# Mutational Analysis of a Nanobody Interface with a Bacterial DUF4406 Domain-Containing Protein

The target was a bacterial DUF4406 domain-containing protein, and the binder was a single-domain antibody (nanobody) of 115 residues. The structures and the binding effects described here were all computed; none was measured. Residues are numbered sequentially along each chain.

Target sequence: MKIYIAGKITKCLNFKAKFGAAEEKLCAEGHIVMNPAVLPGRFDFDDYMHICYAMIDVCDAVYFLDNWQDSRGAKLEMEYSIASGKMVLFEAMQAENLGNMMI

Starting binder sequence: QVQLQESGGGLVQAGGSLRLSCAASGSSVSIYILTWYRQAPGKQREWVATMSIFGFTFYASSVEGRFTLSRDNAKNTVYLQMNSLKPEDTAVYYCNLDSYEDDYWGQGTQVTVSS

Here is the predicted structure of the unmutated complex.
Amino acid sequence: MKIYIAGKITKCLNFKAKFGAAEEKLCAEGHIVMNPAVLPGRFDFDDYMHICYAMIDVCDAVYFLDNWQDSRGAKLEMEYSIASGKMVLFEAMQAENLGNMMI
Amino acid sequence: QVQLQESGGGLVQAGGSLRLSCAASGSSVSIYILTWYRQAPGKQREWVATMSIFGFTFYASSVEGRFTLSRDNAKNTVYLQMNSLKPEDTAVYYCNLDSYEDDYWGQGTQVTVSS
Repeated sequence: MKIYIAGKITKCLNFKAKFGAAEEKLCAEGHIVMNPAVLPGRFDFDDYMHICYAMIDVCDAVYFLDNWQDSRGAKLEMEYSIASGKMVLFEAMQAENLGNMMI
Repeated sequence: QVQLQESGGGLVQAGGSLRLSCAASGSSVSIYILTWYRQAPGKQREWVATMSIFGFTFYASSVEGRFTLSRDNAKNTVYLQMNSLKPEDTAVYYCNLDSYEDDYWGQGTQVTVSS
């Protein structure tokens, strides 16, 4: 699948490492990964949302890192993904349950 | 302009229950992402629960099965039902409403769970 990674970037010191680890895992599983953490900094919030919504549009699924709830941008991407009929996946689900992620 | 009023906090013994309320004025709660956060003294703010605009609910693992997030559109109010409370749940609880255009916060309500 083509998978977009969503998670906390702003005020997250290790965000590149977290997104990179998720990308490595998903690529090893045979997926094509869209990693927004490679975008240059210092653009406006609206610029990133516009770009990231376009990235989501070309993907089949969105993979949410377990810190996504602390990010306004990632919460908005959750709403956009649901409204756009994208498959929603969660990093935290390997321990909890798979069914919760698809509701 | 949207204003949020949290209530329902207080002192409760471990194993007890509380229901927090977040009443909104100036706009409908139904058009926002609804989130509860909490902050204990000397700690970073912690995510508790989120409801999507479509009504899907998500919970932190520390509260899942004990806390229930709900919305009453007729009363324009968000609720957090907190059951089986533990001393670790002691914090100031904040209601948050997000949309693409707006980000609103309440002033917080104190929850204290004694052992």

## The binding site and the starting contacts

The site on the target combined a nonpolar surface with a charged rim. Met49, Tyr53, Leu76, Met78, Ile82, Ala83, Trp68 and Phe90 supplied most of the former, and Arg72, Lys75 and Glu79 the latter. In the starting model, the binder's CDR1 and CDR2 lay mainly along Lys75, Glu79 and Ile82, while CDR3 lay near Arg72 and Met49. Two framework residues also took part: Tyr37 hydrogen-bonded to Lys75 and to the backbone of Gln69, and Trp47 rested against Gln69. Each mutant below was compared with the working design, the best binder predicted up to that point.

## CDR2 beside Glu79 and CDR3 beside Arg72

The first mutation was I53N, in CDR2. Ile53 lay against target Glu79 and hydrogen-bonded to it through its own backbone. Applied to this binder, I53N was predicted to be strongly detrimental to binding the target, and the working design was kept. The model gave no reliable placement for Asn53. A likely reason is that a polar amide replaced a nonpolar side chain at a packed position.

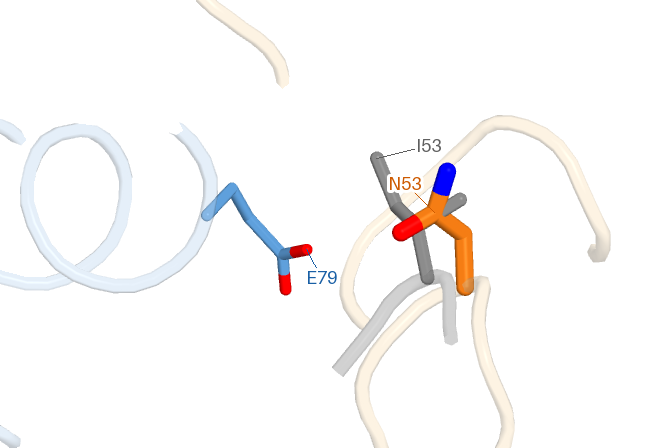
Close-up of I53N laid onto the earlier design's pose, with the old side chain in gray, the new one in orange and target residue Glu79 in blue. The close-ups each come from a single predicted structure, whose polar contacts are dashed; the description keeps to bonds found in a majority of the models.

The next mutant joined T57F in CDR2 with S99A in CDR3. Thr57 made only marginal contact with target Asn100, whereas the backbone of Ser99 hydrogen-bonded to target Arg72. Against the target, T57F + S99A was predicted to be highly unfavorable, and the working design stood. Neither new residue could be placed with confidence, so the contacts did not explain the loss or divide it between the two mutations.

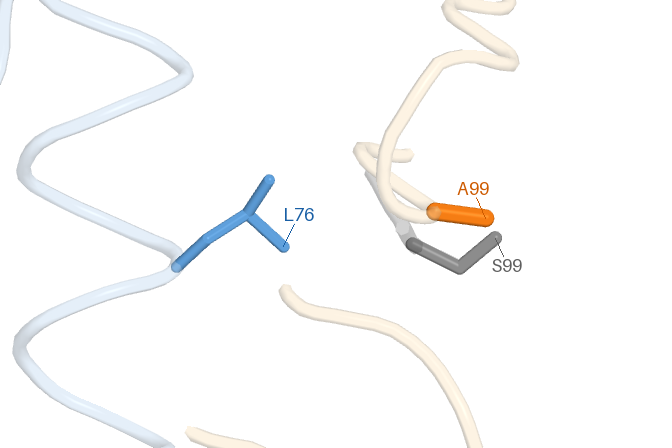
Close-up of S99A laid onto the earlier design's pose, with target residue Leu76.

Y100L + D102G altered CDR3 at two points. Tyr100 packed against target Met49 and Tyr53 and hydrogen-bonded to Arg72 through its backbone; Asp102 only grazed Arg72. The computed annotation for the pair was affinity-enhancing, and the mutant became the working design. Leu100 kept Met49 and the backbone hydrogen bond, Gly102 still grazed Arg72, and binder Asp98 lost its salt bridge with Arg72 while retaining the one with Lys75. This tally showed no clear source for the gain, which belonged to the pair.

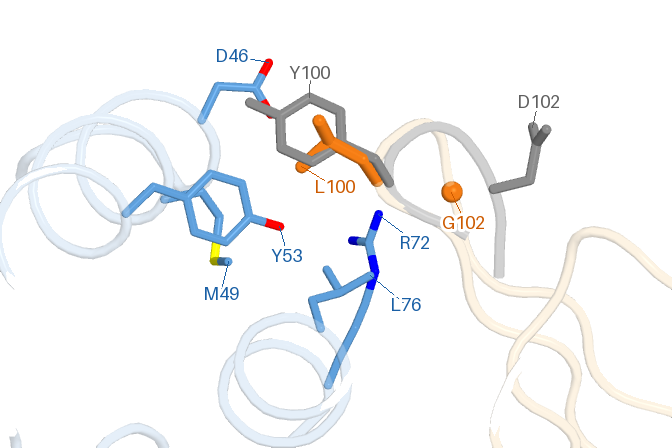
Close-up of Y100L and D102G, with target residues Asp46, Met49, Tyr53, Arg72 and Leu76.

## The center of CDR2 and the tip of CDR3

S52F placed an aromatic ring in CDR2, where Ser52 had touched only target Met78. In comparison to the working design, the binder carrying S52F was predicted to show a gain in affinity for the target, and it was carried forward. Phe52 packed against Trp68, Lys75, Met78 and Glu79, while neighboring Phe58 gave up Met78. The larger nonpolar surface probably accounted for the improvement.

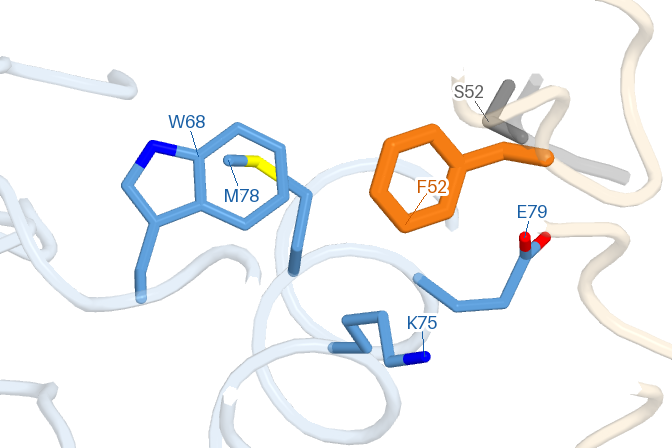
Close-up of S52F, with target residues Trp68, Lys75, Met78 and Glu79.

F56K + L100I followed. Phe56 in CDR2 packed against target Ile82 and Met101; Leu100 in CDR3 packed against Met49 and hydrogen-bonded to Arg72 through its backbone. As far as binding the target goes, the pair was predicted to be roughly neutral, and the working design was unchanged. Lys56 only brushed Ile82, but Ile100 reproduced both contacts of Leu100. The weakened contact at position 56 apparently carried little weight.

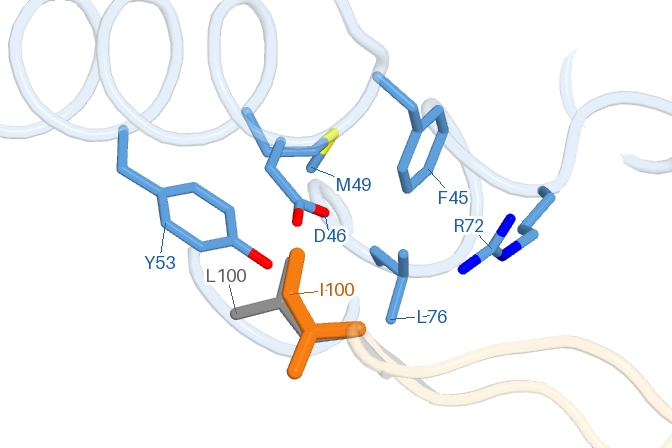
Close-up of L100I, with target residues Phe45, Asp46, Met49, Tyr53, Arg72 and Leu76.

F56M tested the same CDR2 position alone, starting again from Phe56 against target Ile82 and Met101. Target engagement was predicted to be comparable to that of the working design, which was retained. Met56 packed against Ile103 instead. One nonpolar side chain had replaced another, which may be why the change in partners cost little.

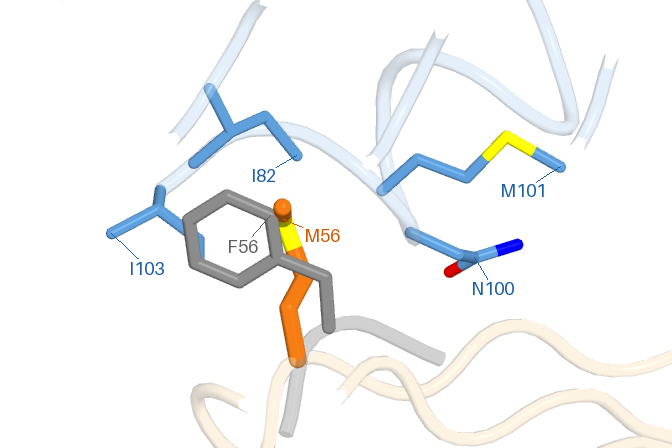
Close-up of F56M, with target residues Ile82, Asn100, Met101 and Ile103.

L100I was then examined by itself, replacing the Leu100 that packed against target Met49 and hydrogen-bonded to Arg72 through its backbone. Applied to this binder, L100I was predicted to be about neutral for binding the target, and it was not adopted. Ile100 kept both contacts, as expected for two nonpolar side chains of equal size.

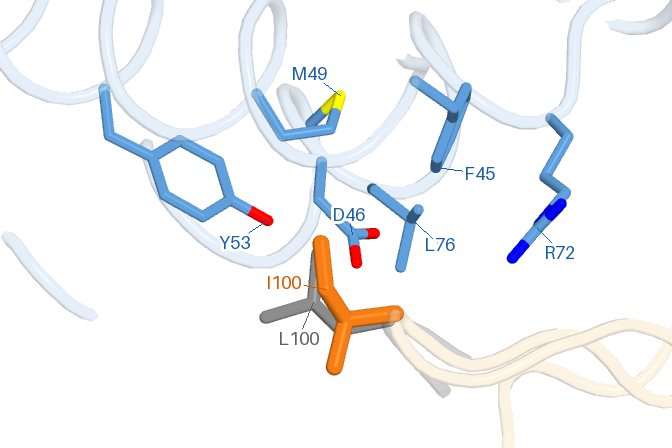
Close-up of L100I as a single mutation, with target residues Phe45, Asp46, Met49, Tyr53, Arg72 and Leu76.

F56L + T57L changed adjacent CDR2 residues. Phe56 packed against target Ile82 and Met101, and Thr57 had no lasting contact. Against the target, the pair was predicted to have almost no effect, and the working design remained in place. Leu56 held Ile82 but not Met101, and Leu57 was as free of contacts as Thr57. The nonpolar contact kept with Ile82 may have been sufficient here.

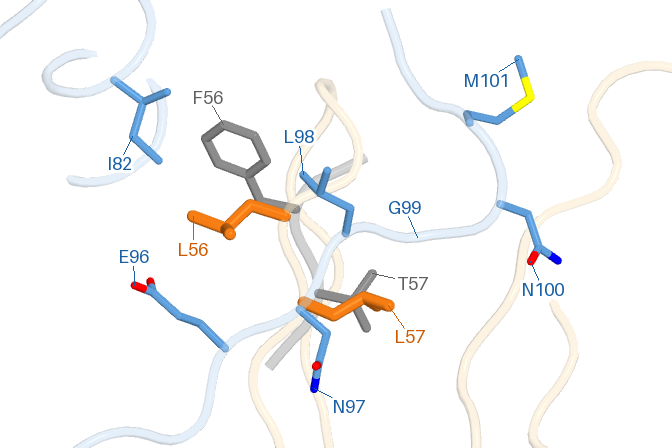
Close-up of F56L and T57L, with target residues Ile82, Glu96, Asn97, Leu98, Gly99, Asn100 and Met101.

## The aromatic pair of CDR2

F52E + D98P replaced two engaged residues. Phe52 packed against target Trp68, Lys75, Met78 and Glu79, and Asp98 in CDR3 packed against Arg72 and formed a salt bridge with Lys75. The computed annotation was strongly affinity-reducing, and the working design was kept. No dependable pose emerged for either new residue. Glu52 would bring negative charge toward Glu79 and Pro98 cannot form a salt bridge, so either mutation could have contributed.

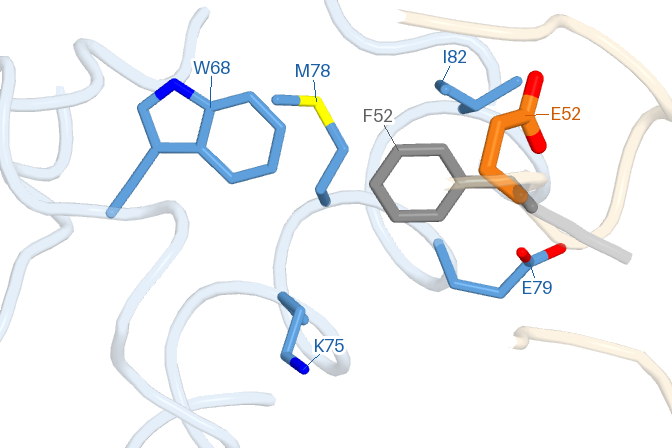
Close-up of F52E laid onto the earlier design's pose, with target residues Trp68, Lys75, Met78, Glu79 and Ile82.

F58G + E101D paired a CDR2 mutation with one in CDR3. Phe58 packed against target Trp68, Phe90 and Met101, whereas Glu101 made slight contact with Arg72. In comparison to the working design, this binder was predicted to show a large loss of affinity for the target, and it was set aside. Gly58 held no lasting contact, while Asp101 touched Arg72 as lightly as before. The missing aromatic side chain was the likelier cause, although the mutations were not separated.

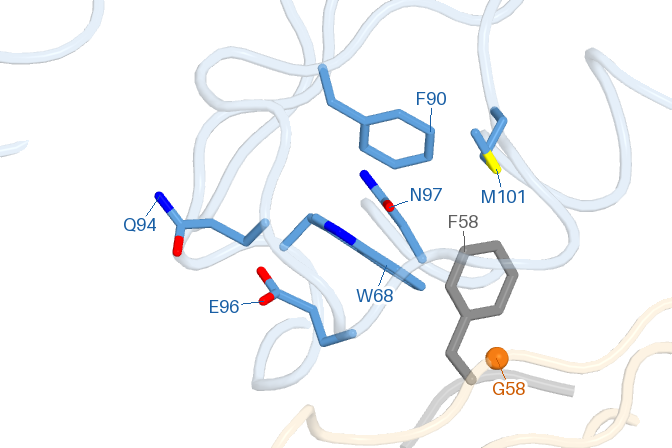
Close-up of F58G, with target residues Trp68, Phe90, Gln94, Glu96, Asn97 and Met101.

F54V + S99D again spanned CDR2 and CDR3. Phe54 packed against target Glu79 and Ala83, and Ser99 hydrogen-bonded to Arg72 through its backbone. As far as binding the target goes, the pair was predicted to be beneficial, and it entered the working design. Val54 packed against Ile82 and gained a backbone hydrogen bond to Glu79; Asp99 kept the bond to Arg72. Phe52 also reached Ile82, and the backbone of Gly102 bonded to Arg72. These added contacts were consistent with the gain but did not assign it to either mutation.

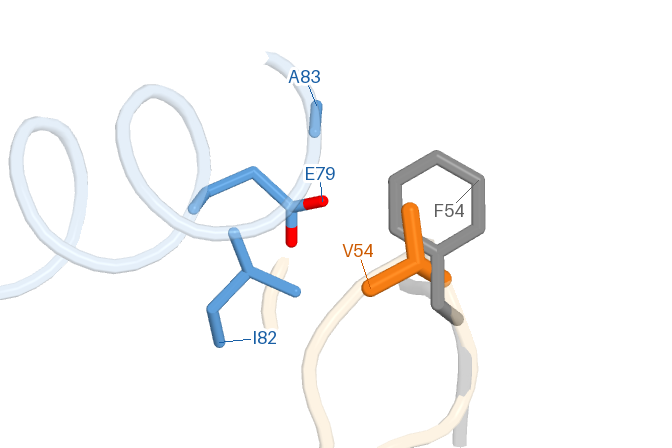
Close-up of F54V, with target residues Glu79, Ile82 and Ala83.

F52S + D103E returned serine to CDR2 and lengthened an acidic side chain in CDR3. Phe52 packed against target Trp68, Lys75, Met78, Glu79 and Ile82; Asp103 packed against Arg72. Target engagement was predicted to be greatly reduced relative to the working design, which stood. Ser52 touched only Met78, Val54 lost its contacts with Glu79 and Ile82, and Phe58 gained Met78. Glu103 still packed against Arg72, so the lost aromatic surface at position 52 was the more probable reason.

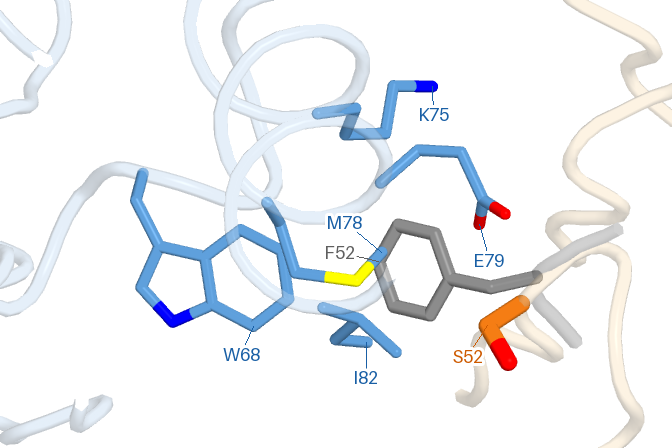
Close-up of F52S, with target residues Trp68, Lys75, Met78, Glu79 and Ile82.

## CDR1 and the edge of CDR2

I33V shortened a CDR1 side chain that packed against target Lys75, Leu76 and Glu79. Applied to this binder, I33V was predicted to be detrimental to binding the target, and the working design was unchanged. Val33 no longer reached Leu76. Binder Tyr32 picked up Leu76 and Glu79, but Val54 lost its hydrogen bond to Glu79 and Leu100 its contact with Met49. Valine's smaller nonpolar surface offered a plausible explanation.

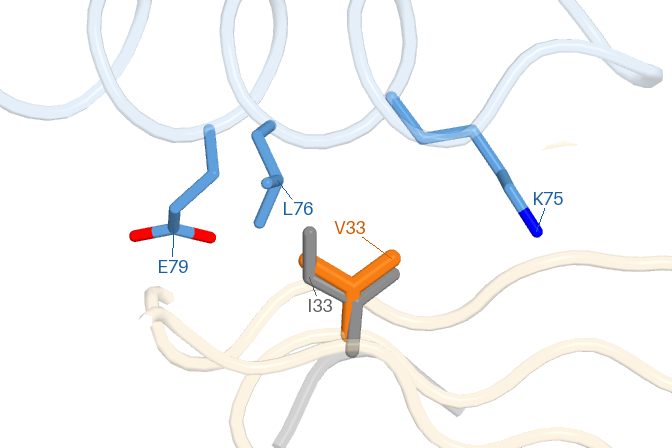
Close-up of I33V, with target residues Lys75, Leu76 and Glu79.

I53D + V54A modified neighboring CDR2 residues. Both hydrogen-bonded to target Glu79 through their backbones; Ile53 also packed against Glu79, and Val54 against Ile82. Against the target, the pair was predicted to be unfavorable, and it was not carried forward. Asp53 and Ala54 kept the backbone bonds, and Ala54 kept Ile82. Tyr32 gained Leu76 and Glu79, and binder Ser61 bonded to target Asn97, while Leu100 lost Met49 and Tyr53. Repulsion between Asp53 and Glu79 probably contributed.

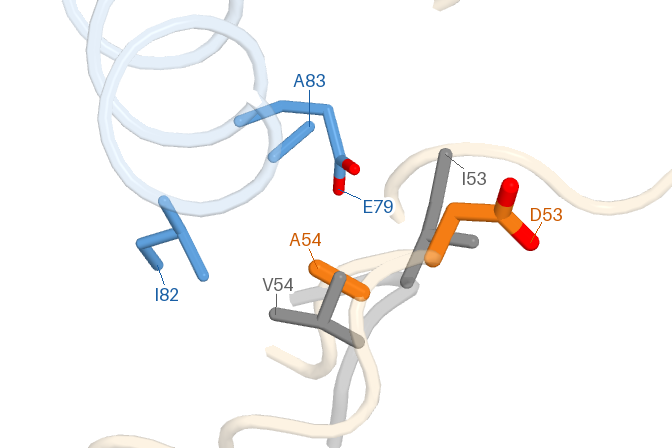
Close-up of V54A and I53D, with target residues Glu79, Ile82 and Ala83.

G55V + F58R also lay in CDR2. Gly55 had no lasting contact, while Phe58 packed against target Trp68 and Phe90. The computed annotation was strongly affinity-reducing, and the working design was retained. Neither Val55 nor Arg58 could be positioned reliably. Exchanging an aromatic ring for a charged chain beside Trp68 and Phe90 was a likely factor, but the effect of G55V remained unknown.

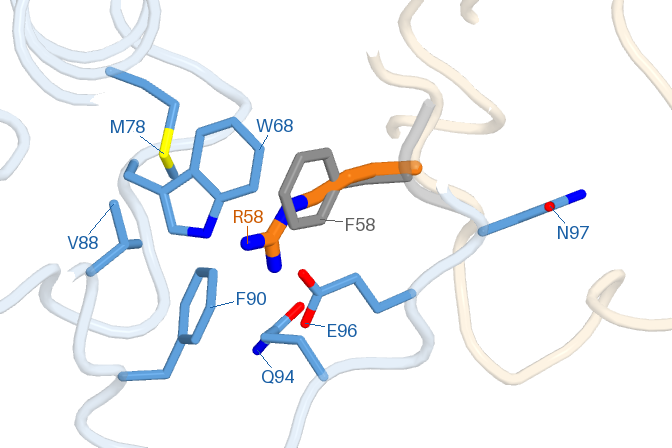
Close-up of F58R laid onto the earlier design's pose, with target residues Trp68, Met78, Val88, Phe90, Gln94, Glu96 and Asn97.

## Polar contacts with Lys75 and Arg72

T57I + D99S combined a CDR2 residue without lasting contacts and a CDR3 residue whose backbone hydrogen-bonded to target Arg72. In comparison to the working design, the binder carrying both was predicted to show little change in affinity for the target, and it was not adopted. Ile57 skimmed Met102, and Ser99 kept the backbone bond. Phe52 lost Ile82 and Gly102 lost its bond to Arg72, so these two contacts seemed dispensable.

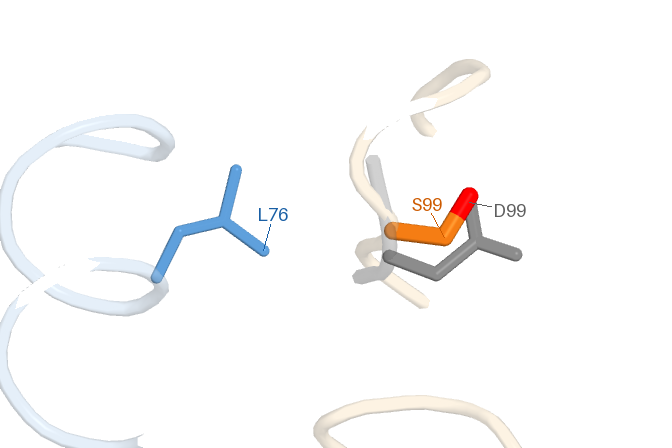
Close-up of D99S, with target residue Leu76.

T35F + T57V changed CDR1 and CDR2. Thr35 hydrogen-bonded to target Lys75, and Thr57 had no lasting contact. As far as binding the target goes, the pair was predicted to be severely detrimental, and the working design stood. The model left both new residues without a trustworthy position. Phenylalanine's side chain cannot form the hydrogen bond that Thr35 made, which made T35F the likelier source, though this was not isolated.

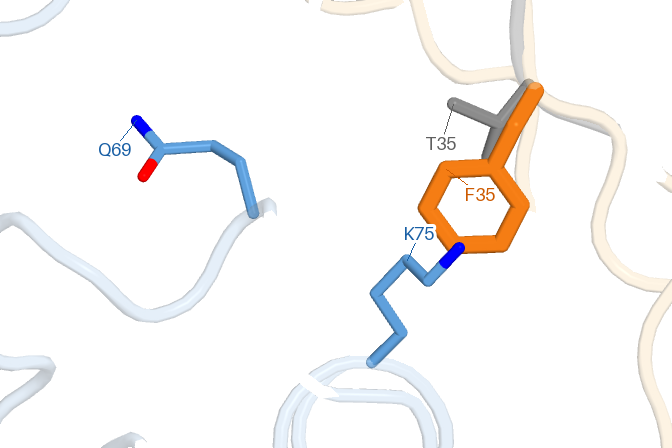
Close-up of T35F laid onto the earlier design's pose, with target residues Gln69 and Lys75.

N96D altered a CDR3 residue that hydrogen-bonded to target Lys75. Target engagement was predicted to be far poorer than in the working design, which was kept. Asp96 held no lasting contact, and Phe52 lost Ile82. The missing hydrogen bond may have mattered, but charge alone did not explain the result, since an acid might have been expected to suit a lysine.

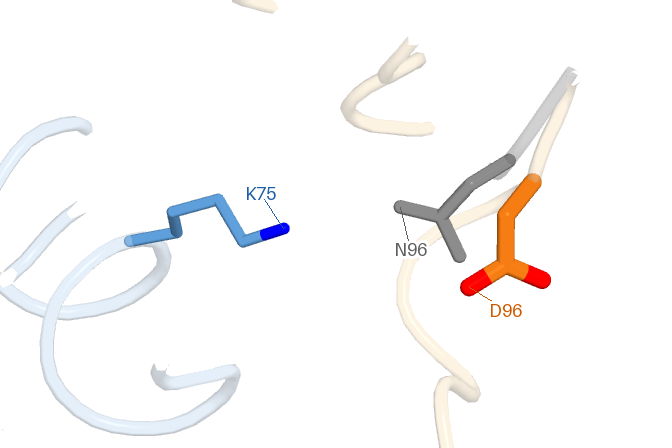
Close-up of N96D, with target residue Lys75.

## The overall best design

The best design carried S52F, F54V, S99D, Y100L and D102G, and its predicted binding was far better than that of the starting binder.

Best binder sequence: QVQLQESGGGLVQAGGSLRLSCAASGSSVSIYILTWYRQAPGKQREWVATMFIVGFTFYASSVEGRFTLSRDNAKNTVYLQMNSLKPEDTAVYYCNLDDLEGDYWGQGTQVTVSS

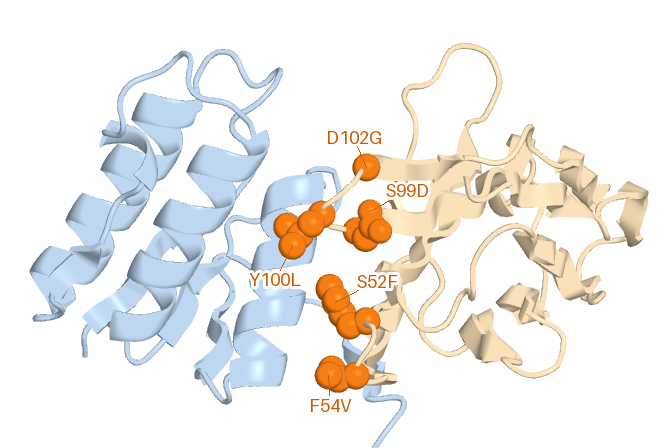
The whole final complex, with the target in pale blue, the binder in pale orange and the side chains that differ from the start shown as orange spheres.

## What this target wants from a binder

The predictions favored a broad nonpolar CDR2 surface. Phenylalanine at position 52, facing target Trp68, Lys75, Met78 and Glu79, had the clearest support: introducing it alone helped, and both mutants that removed it fared much worse, albeit with partner mutations. Phenylalanine at 58, against Trp68 and Phe90, also appeared important, as glycine and arginine each accompanied large losses. Isoleucine was favored at 33 and 53; even valine was poorer at 33, and asparagine was much poorer at 53.

Around Lys75, the predictions favored asparagine at 96 and, less certainly, threonine at 35. Asp98 formed a salt bridge there, but was tested only alongside another mutation. Near Arg72, leucine and isoleucine were interchangeable at 100, and serine appeared to serve about as well as aspartate at 99. Position 56 tolerated several side chains, and position 57 accepted leucine and isoleucine. Tyr37 and Trp47 were never varied.

The main things to avoid were polar or acidic replacements beside Glu79, loss of the aromatic residues at 52 and 58, and the assumption that an added acid near Lys75 must help.